# Fitting a minibinder to a putative hydrolase

A tryptophan near the target's N-terminus offered a broad aromatic surface, just ahead of a largely hydrophobic strand. The target was a putative hydrolase with a phosphatase-like domain from Enterobacteriaceae, and the binder was a 77-residue miniprotein.

Target sequence: MHFDIAWQEVDTVLLDMDGTLLDLAFDNYFWQTLVPETWGAARGLNLQEAKDAMRQEYHAVQHTLNWYCLDYWSERLGLDICAMTSEQGPRATLREDTVPFLDALKACGKRRILLTNAHPHNLAVKLKHTGLDAHLDLLLSTHTFWLSERGSAPVARRGGGDWP

Starting binder: MEVVDDEGDPVYVLRFGDNFKVIAVKKKKDDDELRELVRELMQGKGFVFVDFDEEDFRRILRAFSRKDDSPVRFFRL

Backbone model:
Amino acid sequence: MHFDIAWQEVDTVLLDMDGTLLDLAFDNYFWQTLVPETWGAARGLNLQEAKDAMRQEYHAVQHTLNWYCLDYWSERLGLDICAMTSEQGPRATLREDTVPFLDALKACGKRRILLTNAHPHNLAVKLKHTGLDAHLDLLLSTHTFWLSERGSAPVARRGGGDWP
Amino acid sequence: MEVVDDEGDPVYVLRFGDNFKVIAVKKKKDDDELRELVRELMQGKGFVFVDFDEEDFRRILRAFSRKDDSPVRFFRL
Repeated sequence: MHFDIAWQEVDTVLLDMDGTLLDLAFDNYFWQTLVPETWGAARGLNLQEAKDAMRQEYHAVQHTLNWYCLDYWSERLGLDICAMTSEQGPRATLREDTVPFLDALKACGKRRILLTNAHPHNLAVKLKHTGLDAHLDLLLSTHTFWLSERGSAPVARRGGGDWP
Repeated sequence: MEVVDDEGDPVYVLRFGDNFKVIAVKKKKDDDELRELVRELMQGKGFVFVDFDEEDFRRILRAFSRKDDSPVRFFRL
């Protein structure tokens, strides 16, 4: 099925972060390997046992605000999730086409706004290590909504980059 | 069928696989209007989800990258 959008008439483009502008290397490693491995080691589980257990934990809060809440996960798992996220910041990576795409939007006069569910701590870590915010006009959070040139919006993210 | 915001302007949610998501908004919106649009998005109102393939994605990129034949890789998700 073909669809046409009058792109010359579009003023603003809202863009998801994880999976859209960043690849998923950070989130996949962090939540599918590092967290299960660290959590499971304290409990005598091998990696596969730990992954299976964590998958149940993730499923139980999928589609809730707790999914994105680093304080929830820190308390639930007995881990310092914020510290672990900061240590893994270098894994945050722009998708190969991100900068060319954002530059093309700018060249066409389009306003480029990040719309993300990522927790503010994780957003800050990812921006620091990728420089993504330099290519955007505004940053928006789905949980605490405001516009900021500096991108300080609170952010929560579901795995896989789901939008409501 | 077009889906419109509360002022009658089309809003398109473009989806490529599960991960690549872009929302195209025709009318320039101030901060309060953007907050309301995001609130409507969170409620699932006023959207057309448009699944597109690699040719549609390439068409979108050409619309924004008219100046040259930049090689843009298309991602399958």

All structures were computed, and every change in binding reflects a model's assessment of the interface rather than a measurement. Each design was built on the best one so far, the incumbent, and compared with it. Substitutions were always in the binder, and the contact partners named belong to the target.

## Design 1: L14M, V25A, R59Y

Binder L14, in the first strand, touched target I5 and W7. V25, in the second, made backbone hydrogen bonds with D11 and T12, while R59 grazed H2. With these substitutions, predicted affinity fell. The model could not place the binder reliably. Alanine favors strands less than valine does, which may have weakened the pairing.

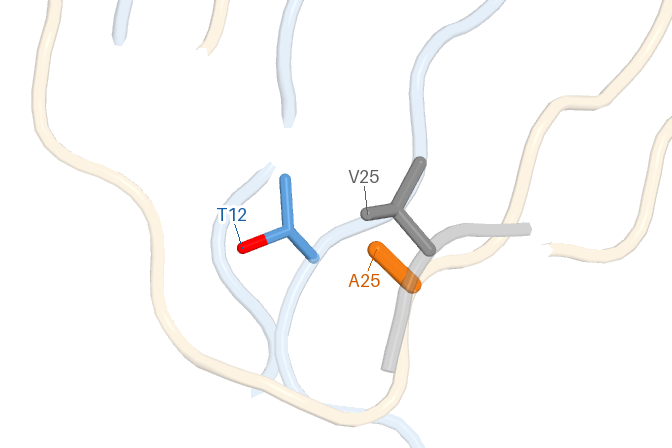
V25A beside target T12, with the old side chain gray, the new one orange and target residues blue. Only one of the repeated predictions is pictured each time, with dashes for its possible hydrogen bonds; the description keeps to bonds found in a majority of the models.

## Design 2: F20G, L34M, R35Q, F52M

Binder loop residues F20 and F52 touched target T20 and F3; in the first helix, L34 met I113 and R35 met F145. The outcome was a predicted loss of binding. No dependable pose emerged, and removing two aromatic rings at once may have cost too much packing.

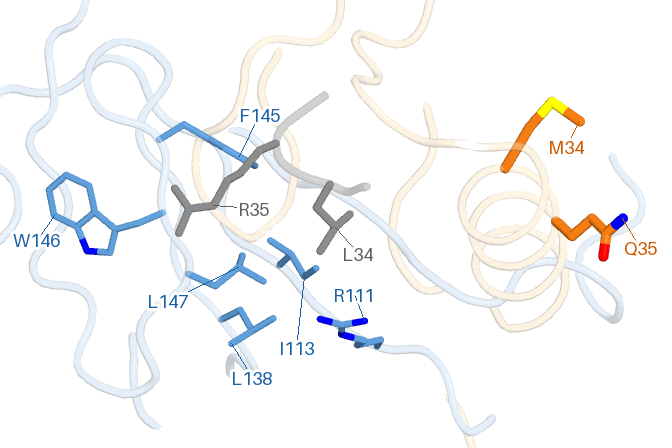
L34M and R35Q near target R111, I113 and F145, with the variant laid onto the earlier pose.

## Design 3: A24P, L41Y, F75M

Binder A24 lay against target W7 and V10, L41 brushed L14, L115 and P164, and F75 rested on R95 and D97. This variant was predicted to bind less tightly than the incumbent. Its placement was uncertain. Proline lacks a backbone NH and could have distorted the second strand.

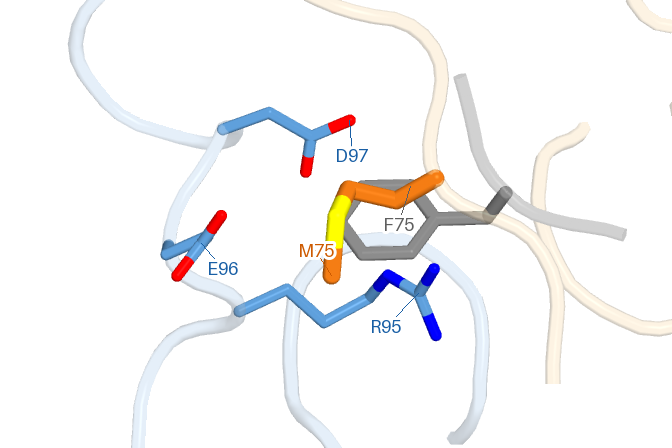
F75M near target R95, E96 and D97.

## Design 4: F20M, M42R, A63I

Binder F20 touched target T20, M42 met T142 and P164, and A63, in the second helix, faced W7. Once these were substituted, expected affinity was lower. No pose was convincing; arginine may have brought an unwelcome charge to the mostly nonpolar contact at position 42.

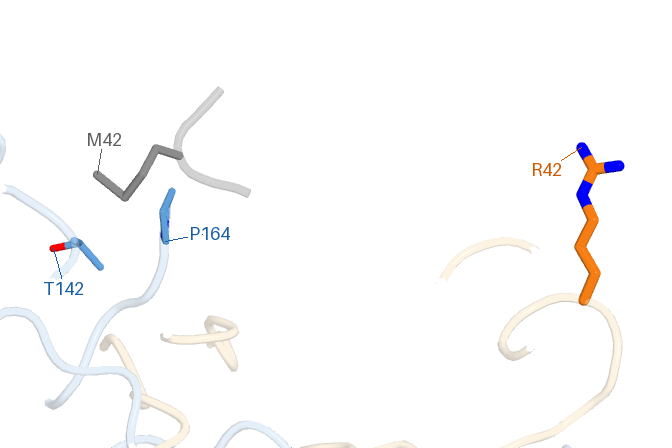
M42R near target T142 and P164, with the variant laid onto the earlier pose.

## Design 5: Y12Q, D18A, L37I

Binder Y12 leaned on target I5, D18 had no lasting partner, and L37 skimmed L14. The result was a computed loss of binding, with no trustworthy pose. Glutamine probably covered the target's isoleucine less well than a ring.

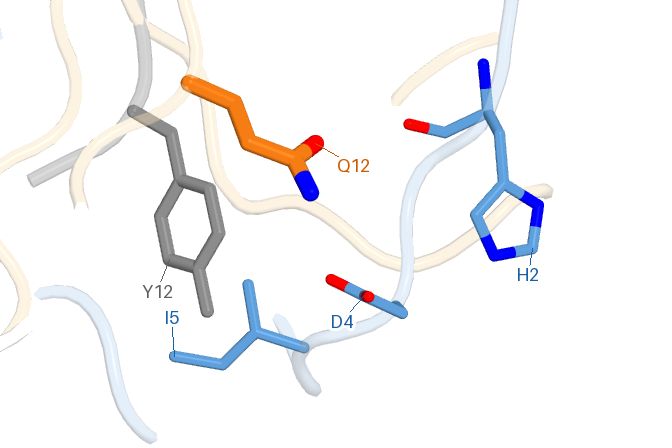
Y12Q near target H2, D4 and I5.

## Design 6: F20I, K21A, K28P, F75K

Binder F20 touched target T20. K21 hydrogen-bonded to D16, T20 and G161 and lay on W163, K28 met D11, and F75 met R95 and D97. The variant was expected to bind more weakly than the incumbent. Its pose was unresolved, so contacts could not explain the loss.

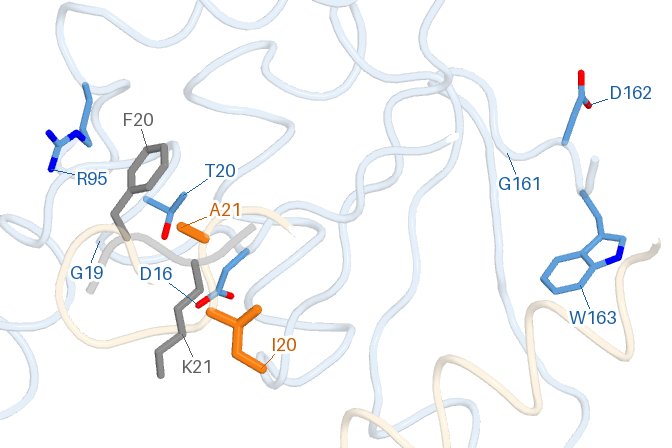
K21A and F20I near target D16, T20 and W163.

## Design 7: L14Y, A24V, L41Q, L61A

Binder L14 touched target I5 and W7, A24 touched W7 and V10, L41 grazed L14, L115 and P164, and L61 met F101. With all four replaced, modelled affinity dropped. The model settled on no clear arrangement. Exchanging three leucines may have disturbed the binder's hydrophobic face or its core.

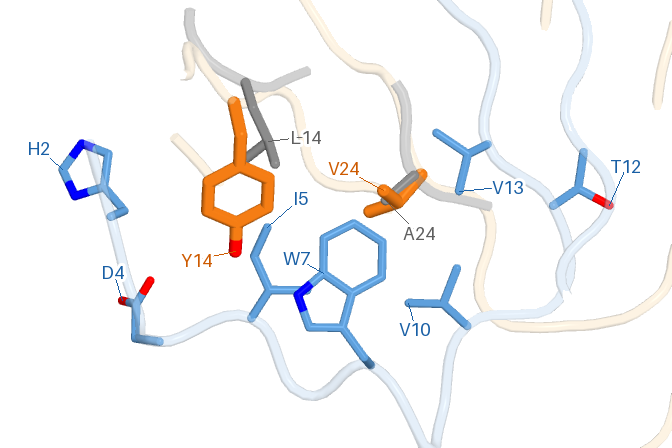
A24V and L14Y near target I5, W7 and V10.

## Design 8: F20I, A24R, L34H

Binder F20 contacted target T20, A24 contacted W7 and V10, and L34 contacted I113. The outcome was weaker predicted binding. The pose was again doubtful, plausibly because arginine and histidine put polar groups against hydrophobic partners.

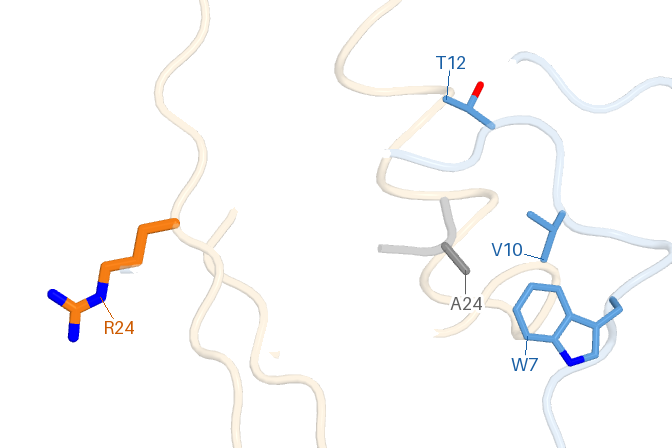
A24R near target W7, V10 and T12, with the variant laid onto the earlier pose.

## Design 9: D31N, V38L, L41K, F75W

In the binder's first helix, D31 brushed target R111, V38 sat on L115 and F145, and L41 skimmed L14, L115 and P164. F75 met R95 and D97. This variant was computed to bind less tightly than the incumbent. It had no reliable pose; lysine at 41 may have suited its nonpolar neighbors poorly.

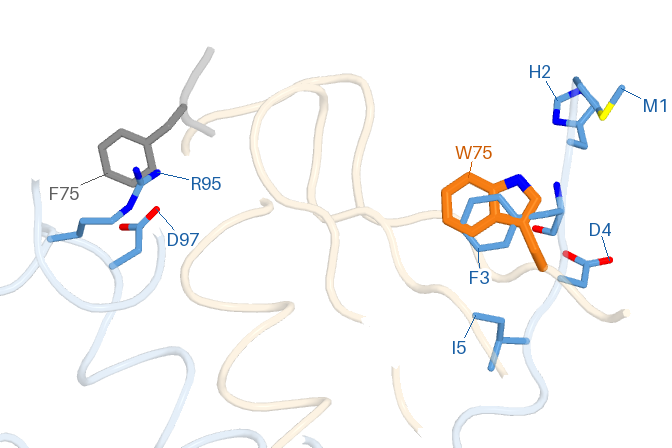
F75W with target F3, I5, R95 and D97.

## Design 10: E2N, A24L, K26G

Binder E2 had no steady partner and A24 touched target W7 and V10. K26 lay along E9 and V10, with a salt bridge to E9 and a backbone hydrogen bond to D11. Once these were substituted, predicted affinity rose, and this design became the incumbent.

Binder L24 reached target I5 and V13 as well as W7 and V10, whereas G26 kept only glancing contacts and N2 made none that lasted. Leucine probably filled hydrophobic space that alanine had left empty, although no variant tested it alone.

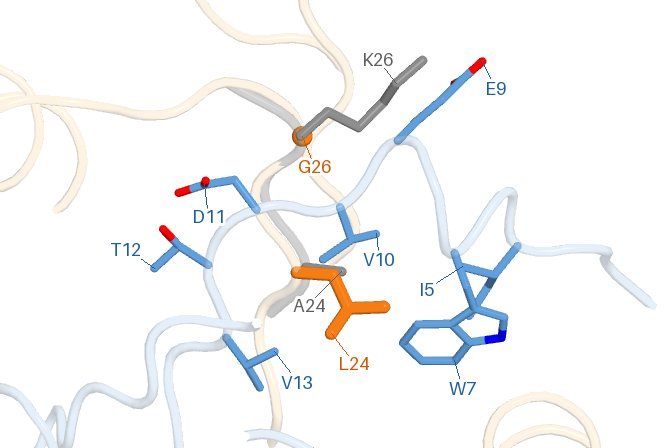
A24L and K26G among target I5, W7, E9, V10 and V13.

## Design 11: K21G, V25W, M42W, F74Y

Binder K21 hydrogen-bonded to target D16 and T20 and touched W163. V25 paired with D11 and T12 and touched L14, M42 met T142, F145 and W146, and F74 grazed D97. The outcome was a large predicted loss of binding. No credible pose remained. Two tryptophans may have crowded the interface while glycine loosened the loop.

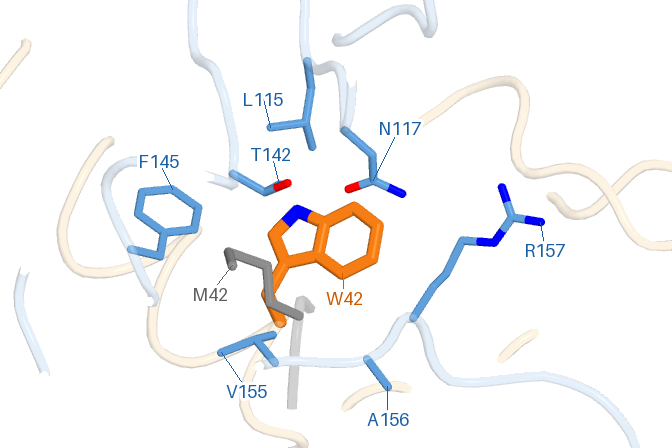
M42W near target L115, T142 and F145.

## Design 12: K29L, D56L, K67R

Binder K29, in a loop, hydrogen-bonded through its backbone to target R111. In the second helix, D56 brushed M1 and K67 had no regular partner. The variant was predicted to bind less tightly than the incumbent.

L29 kept the backbone bond, while L56 and R67 made no steady contacts. The pose shifted: binder F20 gained target D16 and L115, but L14 left I5, and N19 left G19 and T20. The new leucines apparently added greasy surface with nothing to bury it against.

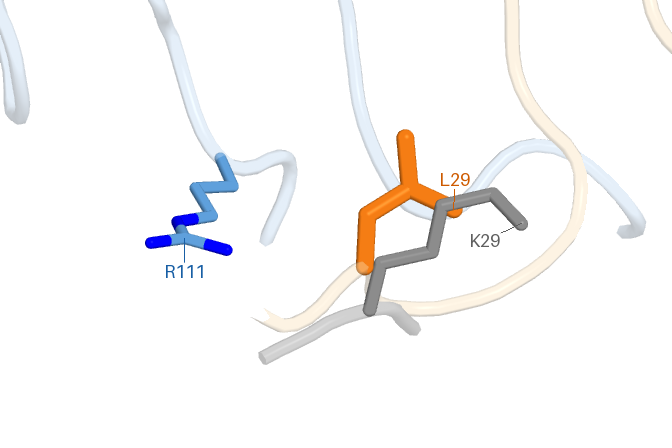
K29L beside target R111.

## Design 13: V22M, G26F, F74L, F75R

Binder V22, in the second strand, touched target L15, and G26 skimmed E9, V10 and D11. F74 grazed D97, and F75 met D97 and F101. With these substitutions, expected affinity was higher, making this the incumbent.

In a shifted pose, binder M22 reached target V13 as well as L15, and F26 lay on E9 and V10. L74 formed a backbone hydrogen bond with F3 and touched I5, while R75 met H2. Fuller coverage of the target's N-terminal segment likely helped.

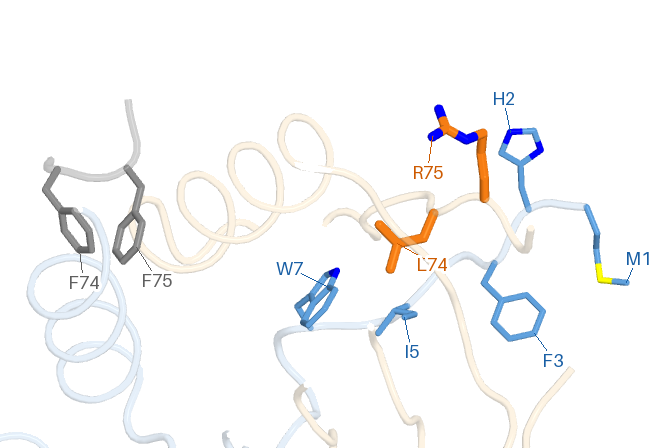
F74L and F75R near target H2, F3 and I5, with the old binder laid onto the new pose.

## Design 14: N19S, K21A, D69P

Binder N19 touched target G19 and hydrogen-bonded to T20. K21 made backbone bonds to D16 and T20 and a salt bridge to D162, and D69 brushed Q8. The outcome was no real change in predicted binding, so the incumbent stayed.

S19 only grazed D16, A21 retained the backbone bond to D16, and P69 gained one to Q8. The lysine side chain seemed dispensable here, unless the new bond offset its loss.

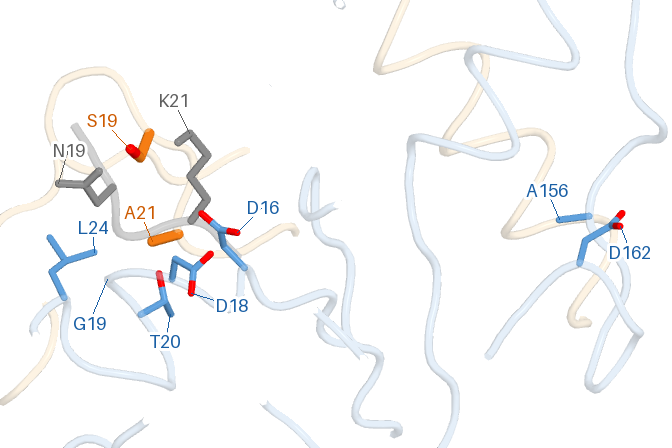
K21A and N19S near target D16, G19, T20 and D162.

## Design 15: F20I, D30S, M42Y

Binder F20 touched target T20, D30 had no stable partner, and M42 met T142 and F145. This variant was computed to bind more tightly than the incumbent and replaced it.

The pose moved. Binder Y42 lay against target T142 and W146, I20 brushed D16, and S30 remained free. Y12 gained I5, N19 traded G19 and T20 for R157, and K21 formed a salt bridge with D16. Tyrosine may have supplied a useful ring with less bulk than tryptophan. F20I had also appeared in two unsuccessful designs, so its own effect stayed unclear.

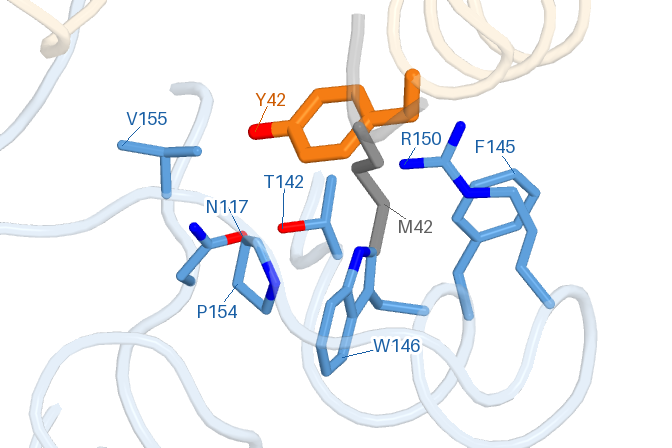
M42Y near target N117, T142, F145 and W146.

## Design 16: V25L, F26Y, K27P, K29D

Binder V25 paired with target D11 and T12, F26 lay on E9 and V10, K27 grazed D11, and K29's backbone bonded to R111. Once these were replaced, predicted affinity fell sharply.

L25 kept the pairing and touched T12 and L14, Y26 kept the same partners, and P27 met D11. However, D29 lost R111, and the Y12, N19 and K21 contacts just gained disappeared. Proline may have reshaped the loop, and aspartate added charge near the target's acidic D11, but the contacts only partly explained so large a drop.

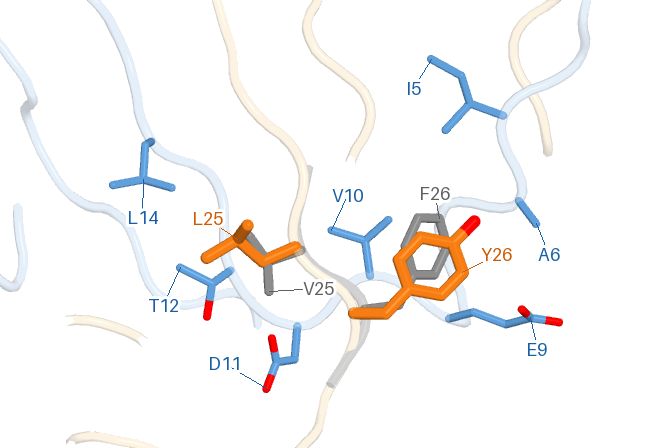
V25L and F26Y along target E9, V10, D11, T12 and L14.

## Design 17: Q43E, G44R, F57Y, L61A

Binder Q43 and G44 had no persistent partners. In the second helix, F57 touched target T20 and R95, and L61 touched D97 and F101. The result was essentially unchanged predicted binding, and the incumbent stood.

Y57 added F101, A61 kept only F101, and E43 and R44 stayed unengaged. Binder L34 gained target T12 and I113, but K21 lost its salt bridge and approached the like-charged R95. Gains and losses may have cancelled.

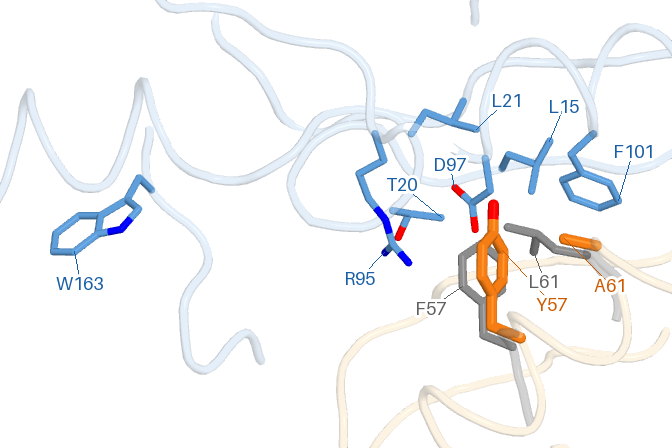
F57Y and L61A near target T20, R95, D97 and F101.

## Design 18: K21P, R39K, D53T

Binder K21 had a backbone bond and a salt bridge to target D16 and hydrogen-bonded to T20. R39 touched F145 and formed a salt bridge with E149, while D53 had no steady partner. The variant was predicted to bind more tightly than the incumbent and took its place.

P21 kept the backbone bond to D16 and lay on T20, K39 retained F145, and T53 stayed free. Both salt bridges went, but binder M22 gained target W7, V25 gained T12 and L34 gained I113. Proline may have stiffened the loop leading into the strand, though the three substitutions were not separated.

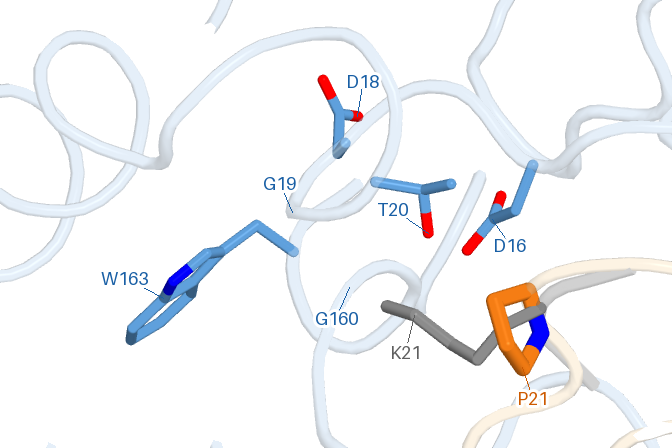
K21P near target D16, G19 and T20.

## The final design

Design 18 was the overall best, with a confidently modelled interface and far better predicted binding than the start. It carried the substitutions of designs 10, 13, 15 and 18, with phenylalanine superseding glycine at 26.

Final binder: MNVVDDEGDPVYVLRFGDNIPMILVFKKKSDDELRELVKELYQGKGFVFVDFTEEDFRRILRAFSRKDDSPVRLRRL

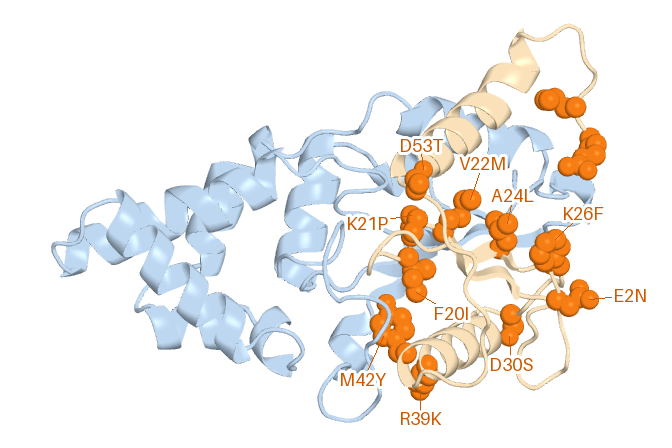
The final complex, with the target pale blue, the binder pale orange and side chains that differ from the start as orange spheres.

## What the target wanted

The predictions favored a binder strand paired with the target's, through backbone bonds from binder P21, I23 and V25 to target D16, L14, T12 and D11. Beside these, they favored sizeable hydrophobic side chains: binder M22 and L24 against target W7 and V13, F26 over V10, and F64 against W7, F101 and L105.

On the binder's first helix, they favored nonpolar L34 and V38 against target I113, L115 and F145, and Y42 touching T142 and hydrogen-bonding to N117. Salt bridges joined binder D31, E54 and R58 to target R111, R95 and D97, respectively, though those at positions 21, 26 and 39 appeared expendable.

Designs fared worse in the predictions when they put proline or arginine at binder position 24, polar residues at 41, or arginine or tryptophan at 42, or when they replaced V25 or K29. Because substitutions always came in groups, these cautions remain inferences about combinations.